The target was the flagellar protein FliL from Pseudomonadota.

Target sequence: MRNFWTIFTVALLIFSASAQANESKEGGSSPYAKLEVFTVNLQGLTHYLQVGIALKVSKSEVGEEVKVWNPVIRHELILLLSSQNSEELATTEGKKKVMAAIKTVINKILKLDDKEGVTDVLFESFVIQ

Starting minibinder sequence: SDSDMVRDLIESHQRVARANLEEMRAVSDEYDRVAANPGGENAPEKLAELARYAELLGQMAVRNSELDIALKELLEKVEAAEAQ

Modelled complex:
């Protein structure tokens, strides 16, 4: 009776969720659309991924589309992330491949090309266990 | 159509959610089996691992339920927009 549960707490890290207060001069900010943390099983019985994802968008209208289509985006990313191999995903190359796949999947949902939609994908947190 | 796509995703998501619930049941059954034989080799470590995994599956089940609701709400909005 002395074995204790190890409870994994999903940590929501809000590093770039600041509201834009003011633009200095020419042009607008490059807004980010932050996604709720994903928790998925990876291939293999005891491995899982917890990842926080932020999307750099070309303009604020893209951020609004991300909000509108968020449930579709979320489901597709669950499928994408849960299909990953934990060994490959732990490498820098594997992470970059997944980041590129995330961008492609989201821009396909939004019906935008990579220059007009999501322009970059950032991992705010990334834990394989 | 967008509404057809969202309907397909709801069905896909319901399969994901069902698989999670089935895994929760399997983990619970295995936990009970190991707990009924506490003298078994590595039983304390196995119980701890199963308990940790059950907690994870429970957190995922909550998120799966929330996403099911959000997809159904999105479907209503998409259907309304297509009716215009």
């Amino acid at each position: 009776m002395r074995n204790f549960w190890t409870i994994f707490t999903v940590a929501l890290l809000i590093f770039s969720a600041s509201a834009q207060a003011n633009e200095s001069k020419e042009g607008g900010s490059s807004p980010y659309a932050k996604l709720e943390v994903f928790t998925v099983n990876l291939q293999g019985l005891t491995h899982y991924l917890q990842v926080g994802i932020a999307l750099k968008v070309s303009k604020s209208e893209v951020g609004e589309e991300v909000k509108v289509w968020n449930p579709v985006i979320r489901h597709e990313l669950i499928l994408l992330l849960s299909s990953q191999n934990s060994e490959e995903l732990a490498t820098t190359e594997g992470k970059k491949k997944v980041m590129a796949a995330i961008k492609t999947v989201i821009n396909k949902i939004l019906k935008l090309d990579d220059k007009e939609g999501v322009t970059d994908v950032l991992f705010e947190s990334f834990v394989i266990q | 159509s967008d509404s057809d796509m969202v309907r397909d995703l709801i069905e896909s998501h319901q399969r994901v959610a069902r698989a999670n619930l089935e895994e929760m049941r399997a983990v619970s059954d295995e936990y009970d089996r190991v707990a009924a034989n506490p003298g078994g080799e590595n039983a304390p470590e196995k119980l701890a691992e199963l308990a940790r995994y059950a907690e994870l599956l429970g957190q995922m089940a909550v998120r799966n339920s929330e996403l099911d609701i959000a997809l159904k709400e999105l479907l209503e909005k998409v259907e309304a927009a297509e009716a215009q």

The structures and binding effects described here, however plausible, were computed rather than measured.

With the mutation of leucine 71 to tyrosine, the binder was predicted to hold the target far less firmly than the starting design did. Leu71, on the binder's second helix, had rested against target Pro71 and Val72, and the variant could not be placed reliably. A larger, hydroxyl-bearing ring probably fitted this nonpolar patch poorly. The starting design remained the template, the best design so far and the basis for the next mutation.

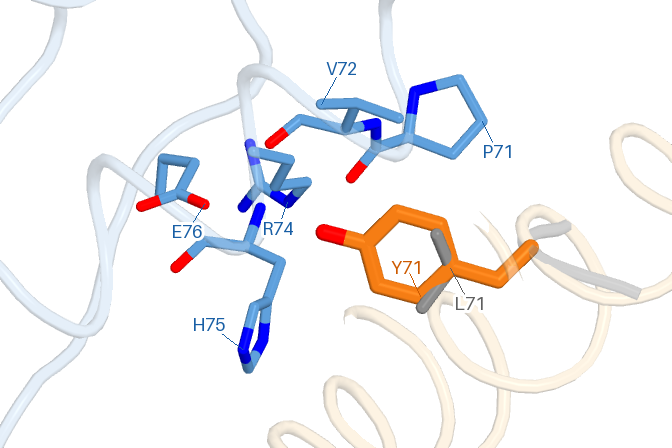
Binder leucine 71 (gray) to tyrosine (orange), overlaid on the earlier pose, with target residues including Pro71, Val72 and His75 in blue. Here and below, any dashes link polar atoms that lie close in one sampled model; the description keeps to bonds found in a majority of the models.

When the binder underwent mutation of glutamate 23 to histidine, its complex with the target was predicted to form more readily. Glu23, on the first helix, had only grazed target Leu45, whereas histidine lay against this loop residue and the binder shifted position. A largely uncharged ring was plausibly a better neighbor for leucine than a carboxylate. This design became the template.

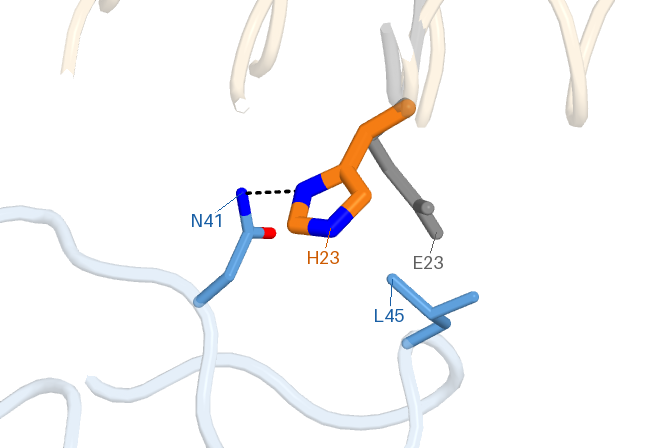
Binder glutamate 23 to histidine in the new pose, beside target Asn41 and Leu45.

Under the mutation of tyrosine 53 to glutamine, the binder's computed affinity moved sharply downward. Tyr53, on the second helix, had formed hydrogen bonds to target Asn41 and the backbone of target Leu45, and no dependable binding mode emerged without it. In this template, the shorter glutamine may have been unable to reach those partners. The mutation was not kept.

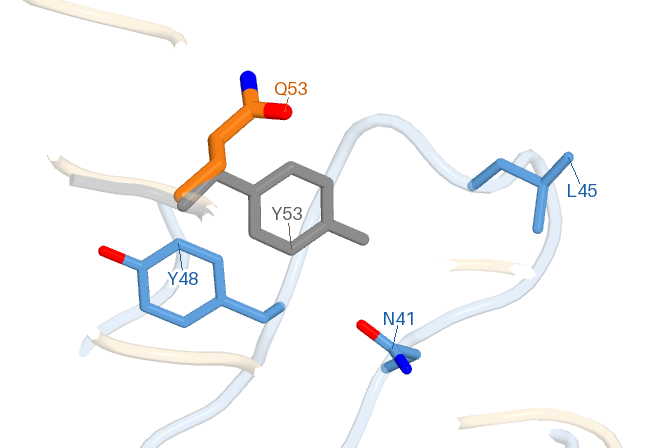
Binder tyrosine 53 to glutamine, overlaid on the earlier pose, with target Asn41, Leu45 and Tyr48.

The predicted effect of mutating arginine 25 to tyrosine was strongly detrimental to binding. Arg25, on the binder's first helix, had no consistent partner on the target, yet the variant's placement became uncertain. The contacts did not explain the loss, and the template was unchanged.

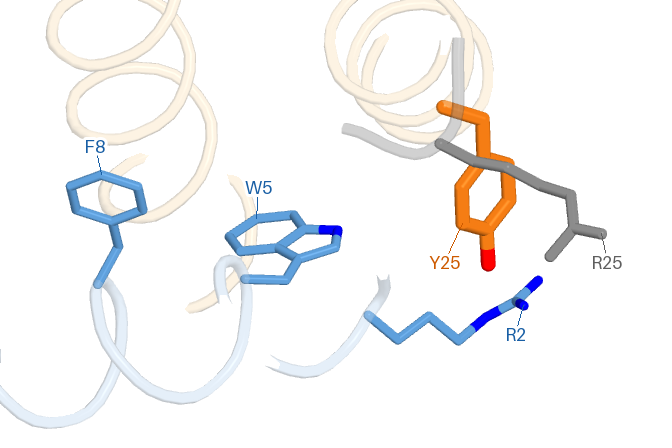
Binder arginine 25 to tyrosine, with target Arg2, Trp5 and Phe8.

After leucine 71 was again mutated to tyrosine, now alongside His23, the binder was expected to grip the target far more loosely than the template did. The leucine's packing against target Pro71 and Val72 once more gave way to a poorly defined complex. The gain at binder position 23 had evidently not made the ring tolerable, and Leu71 stayed.

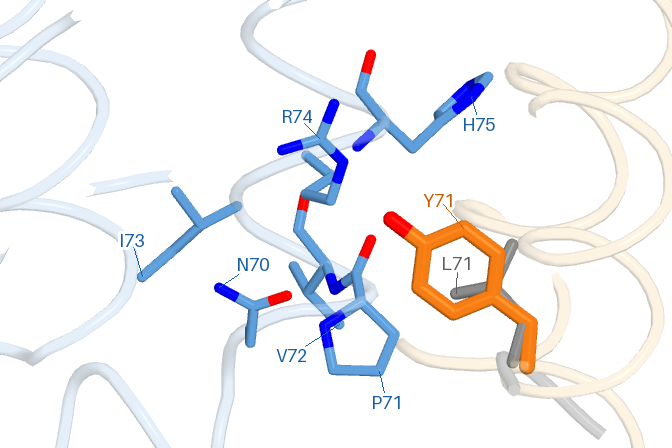
Binder leucine 71 to tyrosine, overlaid on the earlier pose, with target Asn70 through His75.

With methionine 60 mutated to serine, the modelled binder held the target much less firmly. Met60, on the second helix, had lain across target strand residues Thr39, Val40 and Asn41, while the serine variant found no clear docking position. A long, flexible, nonpolar side chain can mold itself to a strand's surface, and serine was probably too short and polar to do so. The template kept Met60.

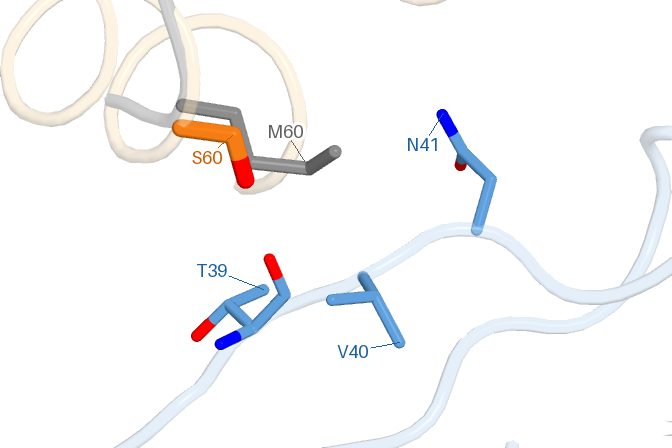
Binder methionine 60 to serine, overlaid on the earlier pose, with target Thr39, Val40 and Asn41.

When the binder's tyrosine 31 was changed to tryptophan, the complex was predicted to form far less readily. Neither residue made lasting contact with the target from this first-helix position, although the binder settled differently. The larger ring may have acted indirectly, but the contacts gave no explanation. The mutation was dropped.

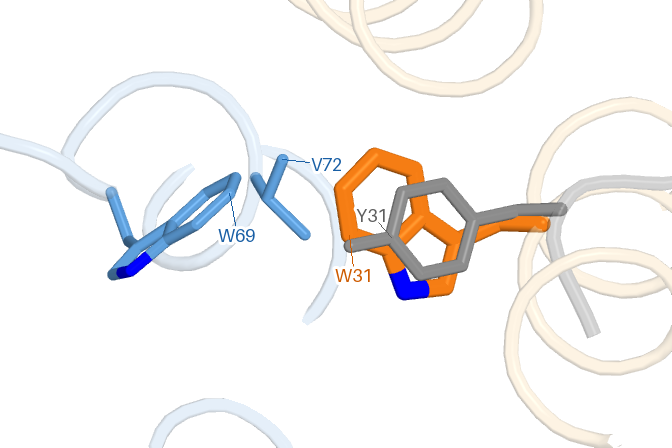
Binder tyrosine 31 to tryptophan in the new pose, with target Trp69 and Val72.

Under the mutation of methionine 5 to aspartate, predicted affinity fell steeply. Met5, early in the binder's first helix, had leaned on target Val72, and the variant had no trustworthy bound arrangement. Aspartate offered a short, charged side chain where nonpolar reach was apparently needed. The template retained Met5.

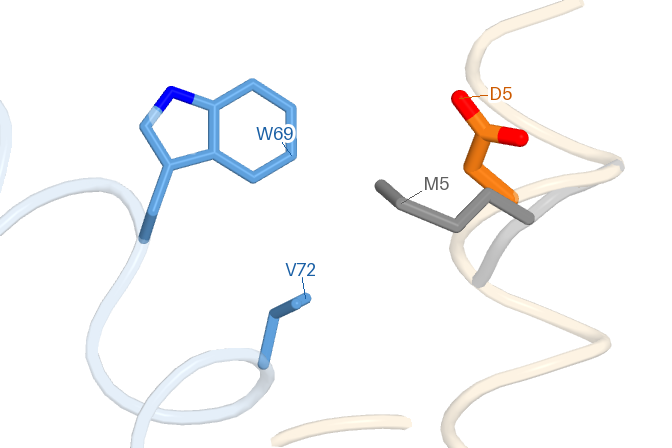
Binder methionine 5 to aspartate, overlaid on the earlier pose, with target Trp69 and Val72.

The computed effect of mutating arginine 63 to glutamine was favorable to binding. Arg63, on the binder's second helix, had made no stable contact with the target. Glutamine packed against target Phe38 and formed a hydrogen bond to the backbone of target Thr39, and the pose shifted. Its shorter, neutral side chain probably fitted more closely against the strand, where an amide can pair with exposed backbone groups. This design, carrying His23 and Gln63, became the template.

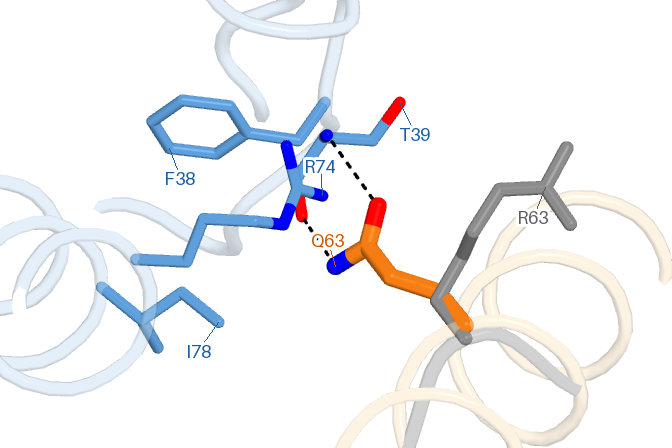
Binder arginine 63 to glutamine in the new pose, with target Phe38, Thr39, Arg74 and Ile78.

After mutation of histidine 23 to phenylalanine, the binder was predicted to hold on about as tightly as the template did. Phenylalanine preserved the packing against target Leu45, although binder Tyr53 lost its own packing there. Either ring seemed to serve, suggesting that a flat surface beside the leucine mattered more than histidine's nitrogens. His23 was carried forward.

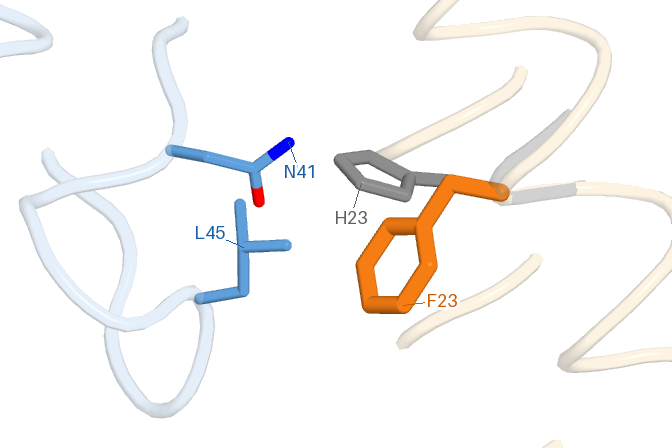
Binder histidine 23 to phenylalanine in the new pose, beside target Asn41 and Leu45.

With leucine 71 mutated to tryptophan, the binder was expected to hold the target far less firmly. Leucine had still been seated on target Pro71 and Val72, and tryptophan, like tyrosine, left the binding mode unresolved. Because tryptophan is itself largely hydrophobic, these results together pointed to size and shape as the likely constraint. The template was unchanged.

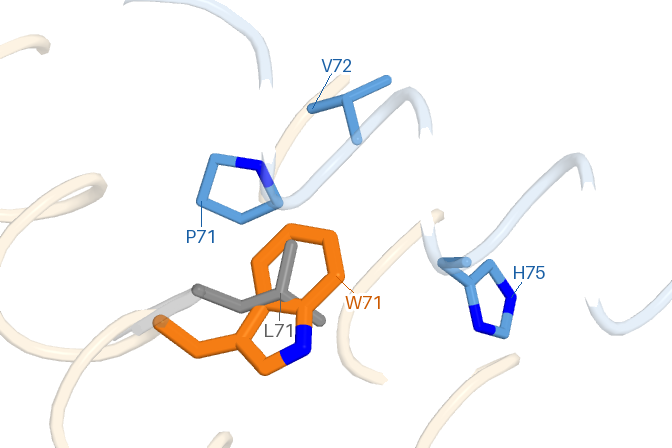
Binder leucine 71 to tryptophan, overlaid on the earlier pose, with target Pro71, Val72 and His75.

When the binder underwent mutation of methionine 5 to valine, the modelled complex formed much less readily. Valine did not maintain methionine's contact with target Val72, and binder Tyr53 also stopped packing against target Leu45. As both a charged and a nonpolar replacement had fared badly, their shared lack of length was a plausible cause, although both also favor helices less than methionine does. Met5 again stayed.

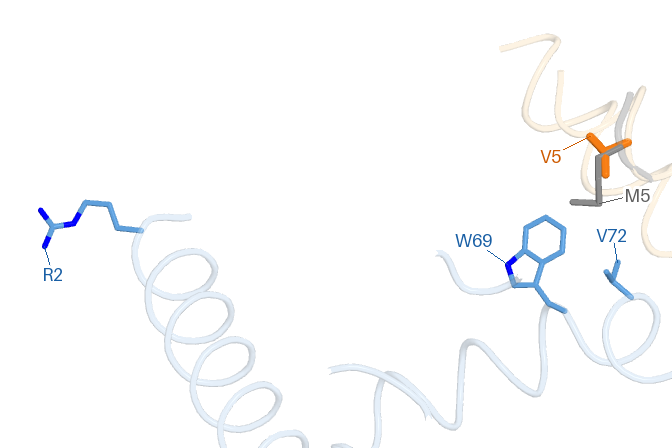
Binder methionine 5 to valine, with target Arg2, Trp69 and Val72.

Under the mutation of tyrosine 53 to glutamine, repeated on the template containing Gln63, the binder's predicted affinity moved upward. Tyrosine's hydrogen bonds to target Asn41 and the Leu45 backbone, and its packing against Leu45, were exchanged for a hydrogen bond and packing with target Tyr48. Binder Leu57 and Met60 also gained contact with Tyr48, and binder Leu56 with target Gln50.

The same mutation had been strongly unfavorable in a template that differed only at position 63. The shift that accompanied Gln63 may have brought glutamine 53 within reach of a new partner, one offering both a hydroxyl for hydrogen bonding and a ring for nonpolar packing. This design became the template.

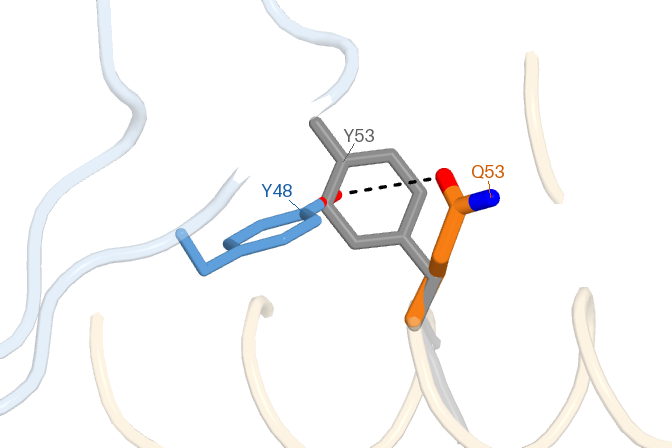
Binder tyrosine 53 to glutamine in the new pose, beside target Tyr48.

The effect of mutating tyrosine 31 to threonine on predicted binding was essentially neutral. Neither side chain engaged the target consistently. Elsewhere, binder Ser12 gained packing against target His75, while binder Leu56 lost it against target Gln50. Position 31 thus appeared to tolerate a smaller residue better than the bulkier tryptophan tried earlier. The template kept Tyr31.

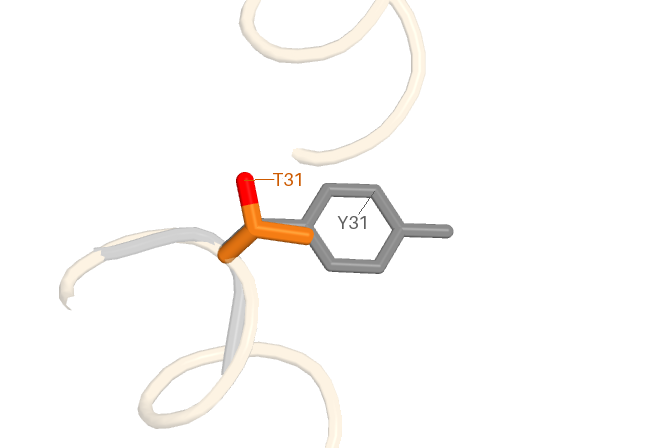
Binder tyrosine 31 to threonine in the new pose, with no target residue near enough to be drawn.

After mutation of arginine 52 to leucine, the binder was predicted to hold on more tightly than the template did. Arg52, on the second helix, had formed a hydrogen bond to target Gln129, which leucine only brushed, so the contacts did not account for the gain. One possibility was that the bond had contributed little against the cost of ordering and partly desolvating a long, charged side chain. Leu52 was carried into the new template.

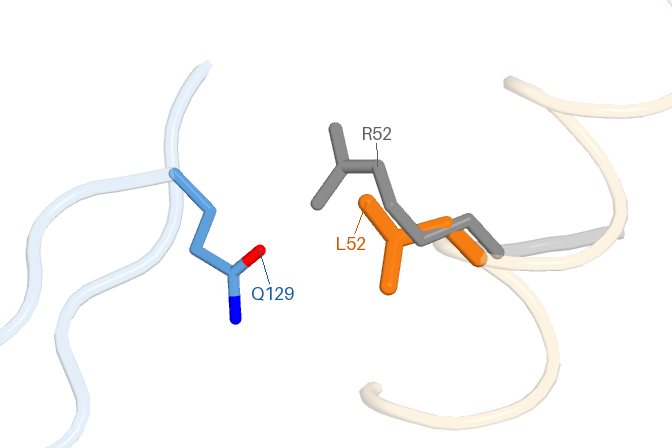
Binder arginine 52 to leucine, beside target Gln129.

With histidine 13 mutated to asparagine, the modelled binder held the target about as firmly as before. His13, on the first helix, had made only marginal contact with target His75, whereas asparagine packed against it, as did binder Ser12. The added contact brought no clear advantage, and His13 was retained.

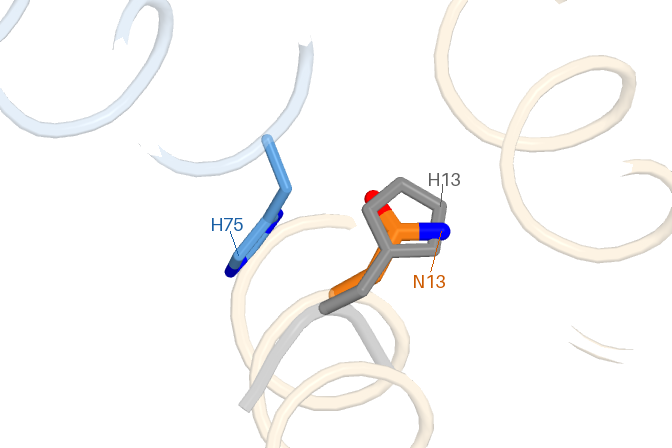
Binder histidine 13 to asparagine, beside target His75.

The best design overall combined glutamate 23 to histidine, arginine 52 to leucine, tyrosine 53 to glutamine and arginine 63 to glutamine. It was predicted to bind far better than the starting design, and its interface was modelled with confidence.

Final sequence: SDSDMVRDLIESHQRVARANLEHMRAVSDEYDRVAANPGGENAPEKLAELALQAELLGQMAVQNSELDIALKELLEKVEAAEAQ

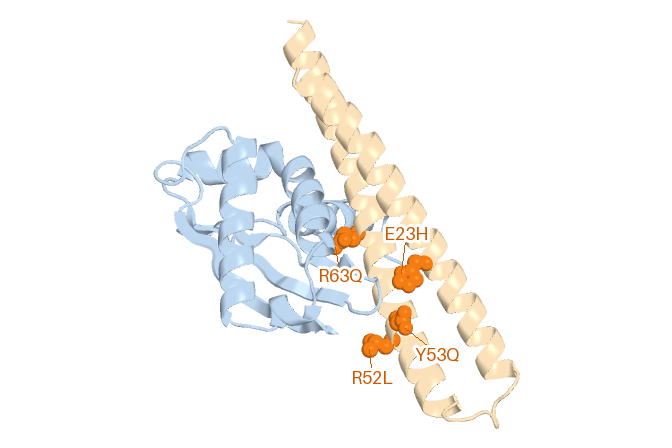
The whole final complex, with the target in pale blue, the binder in pale orange and the side chains that differ from the start as orange spheres.

Taken together, the predictions favored a binder that covered both a helical surface and a group of strands on FliL. The helical surface called mainly for aliphatic side chains. Binder Met5 and Leu9 met target Val72, while binder Leu67, Ala70, Leu71 and Leu74 gathered around target Pro71. Alongside these, binder Asp2 and Leu74 lay against target Trp69, and binder Ser12 formed a hydrogen bond to target His75. Of these binder positions, only 5 and 71 were varied, and they favored the reach of methionine and the moderate size of leucine, respectively.

On the strands, the predictions favored nonpolar packing flanked by neutral hydrogen-bonding groups. Binder Met60 spanned target Thr39 to Asn41 and joined binder Leu56 and Leu57 against target Tyr48. Binder Gln53, Gln59 and Gln63 formed hydrogen bonds to target Tyr48, Gln50 and the Thr39 backbone, respectively. Leucine was preferred to arginine at binder position 52. Either histidine or phenylalanine suited position 23, where the rings packed against target Leu45, although in the final model His23 instead formed a hydrogen bond to target Asn41.

The predictions argued against large aromatics at binder position 71 and short side chains at 5 and 60, and, for reasons the contacts did not reveal, against tyrosine at 25 and tryptophan at 31. They favored glutamine at 53 only once glutamine at 63 was in place.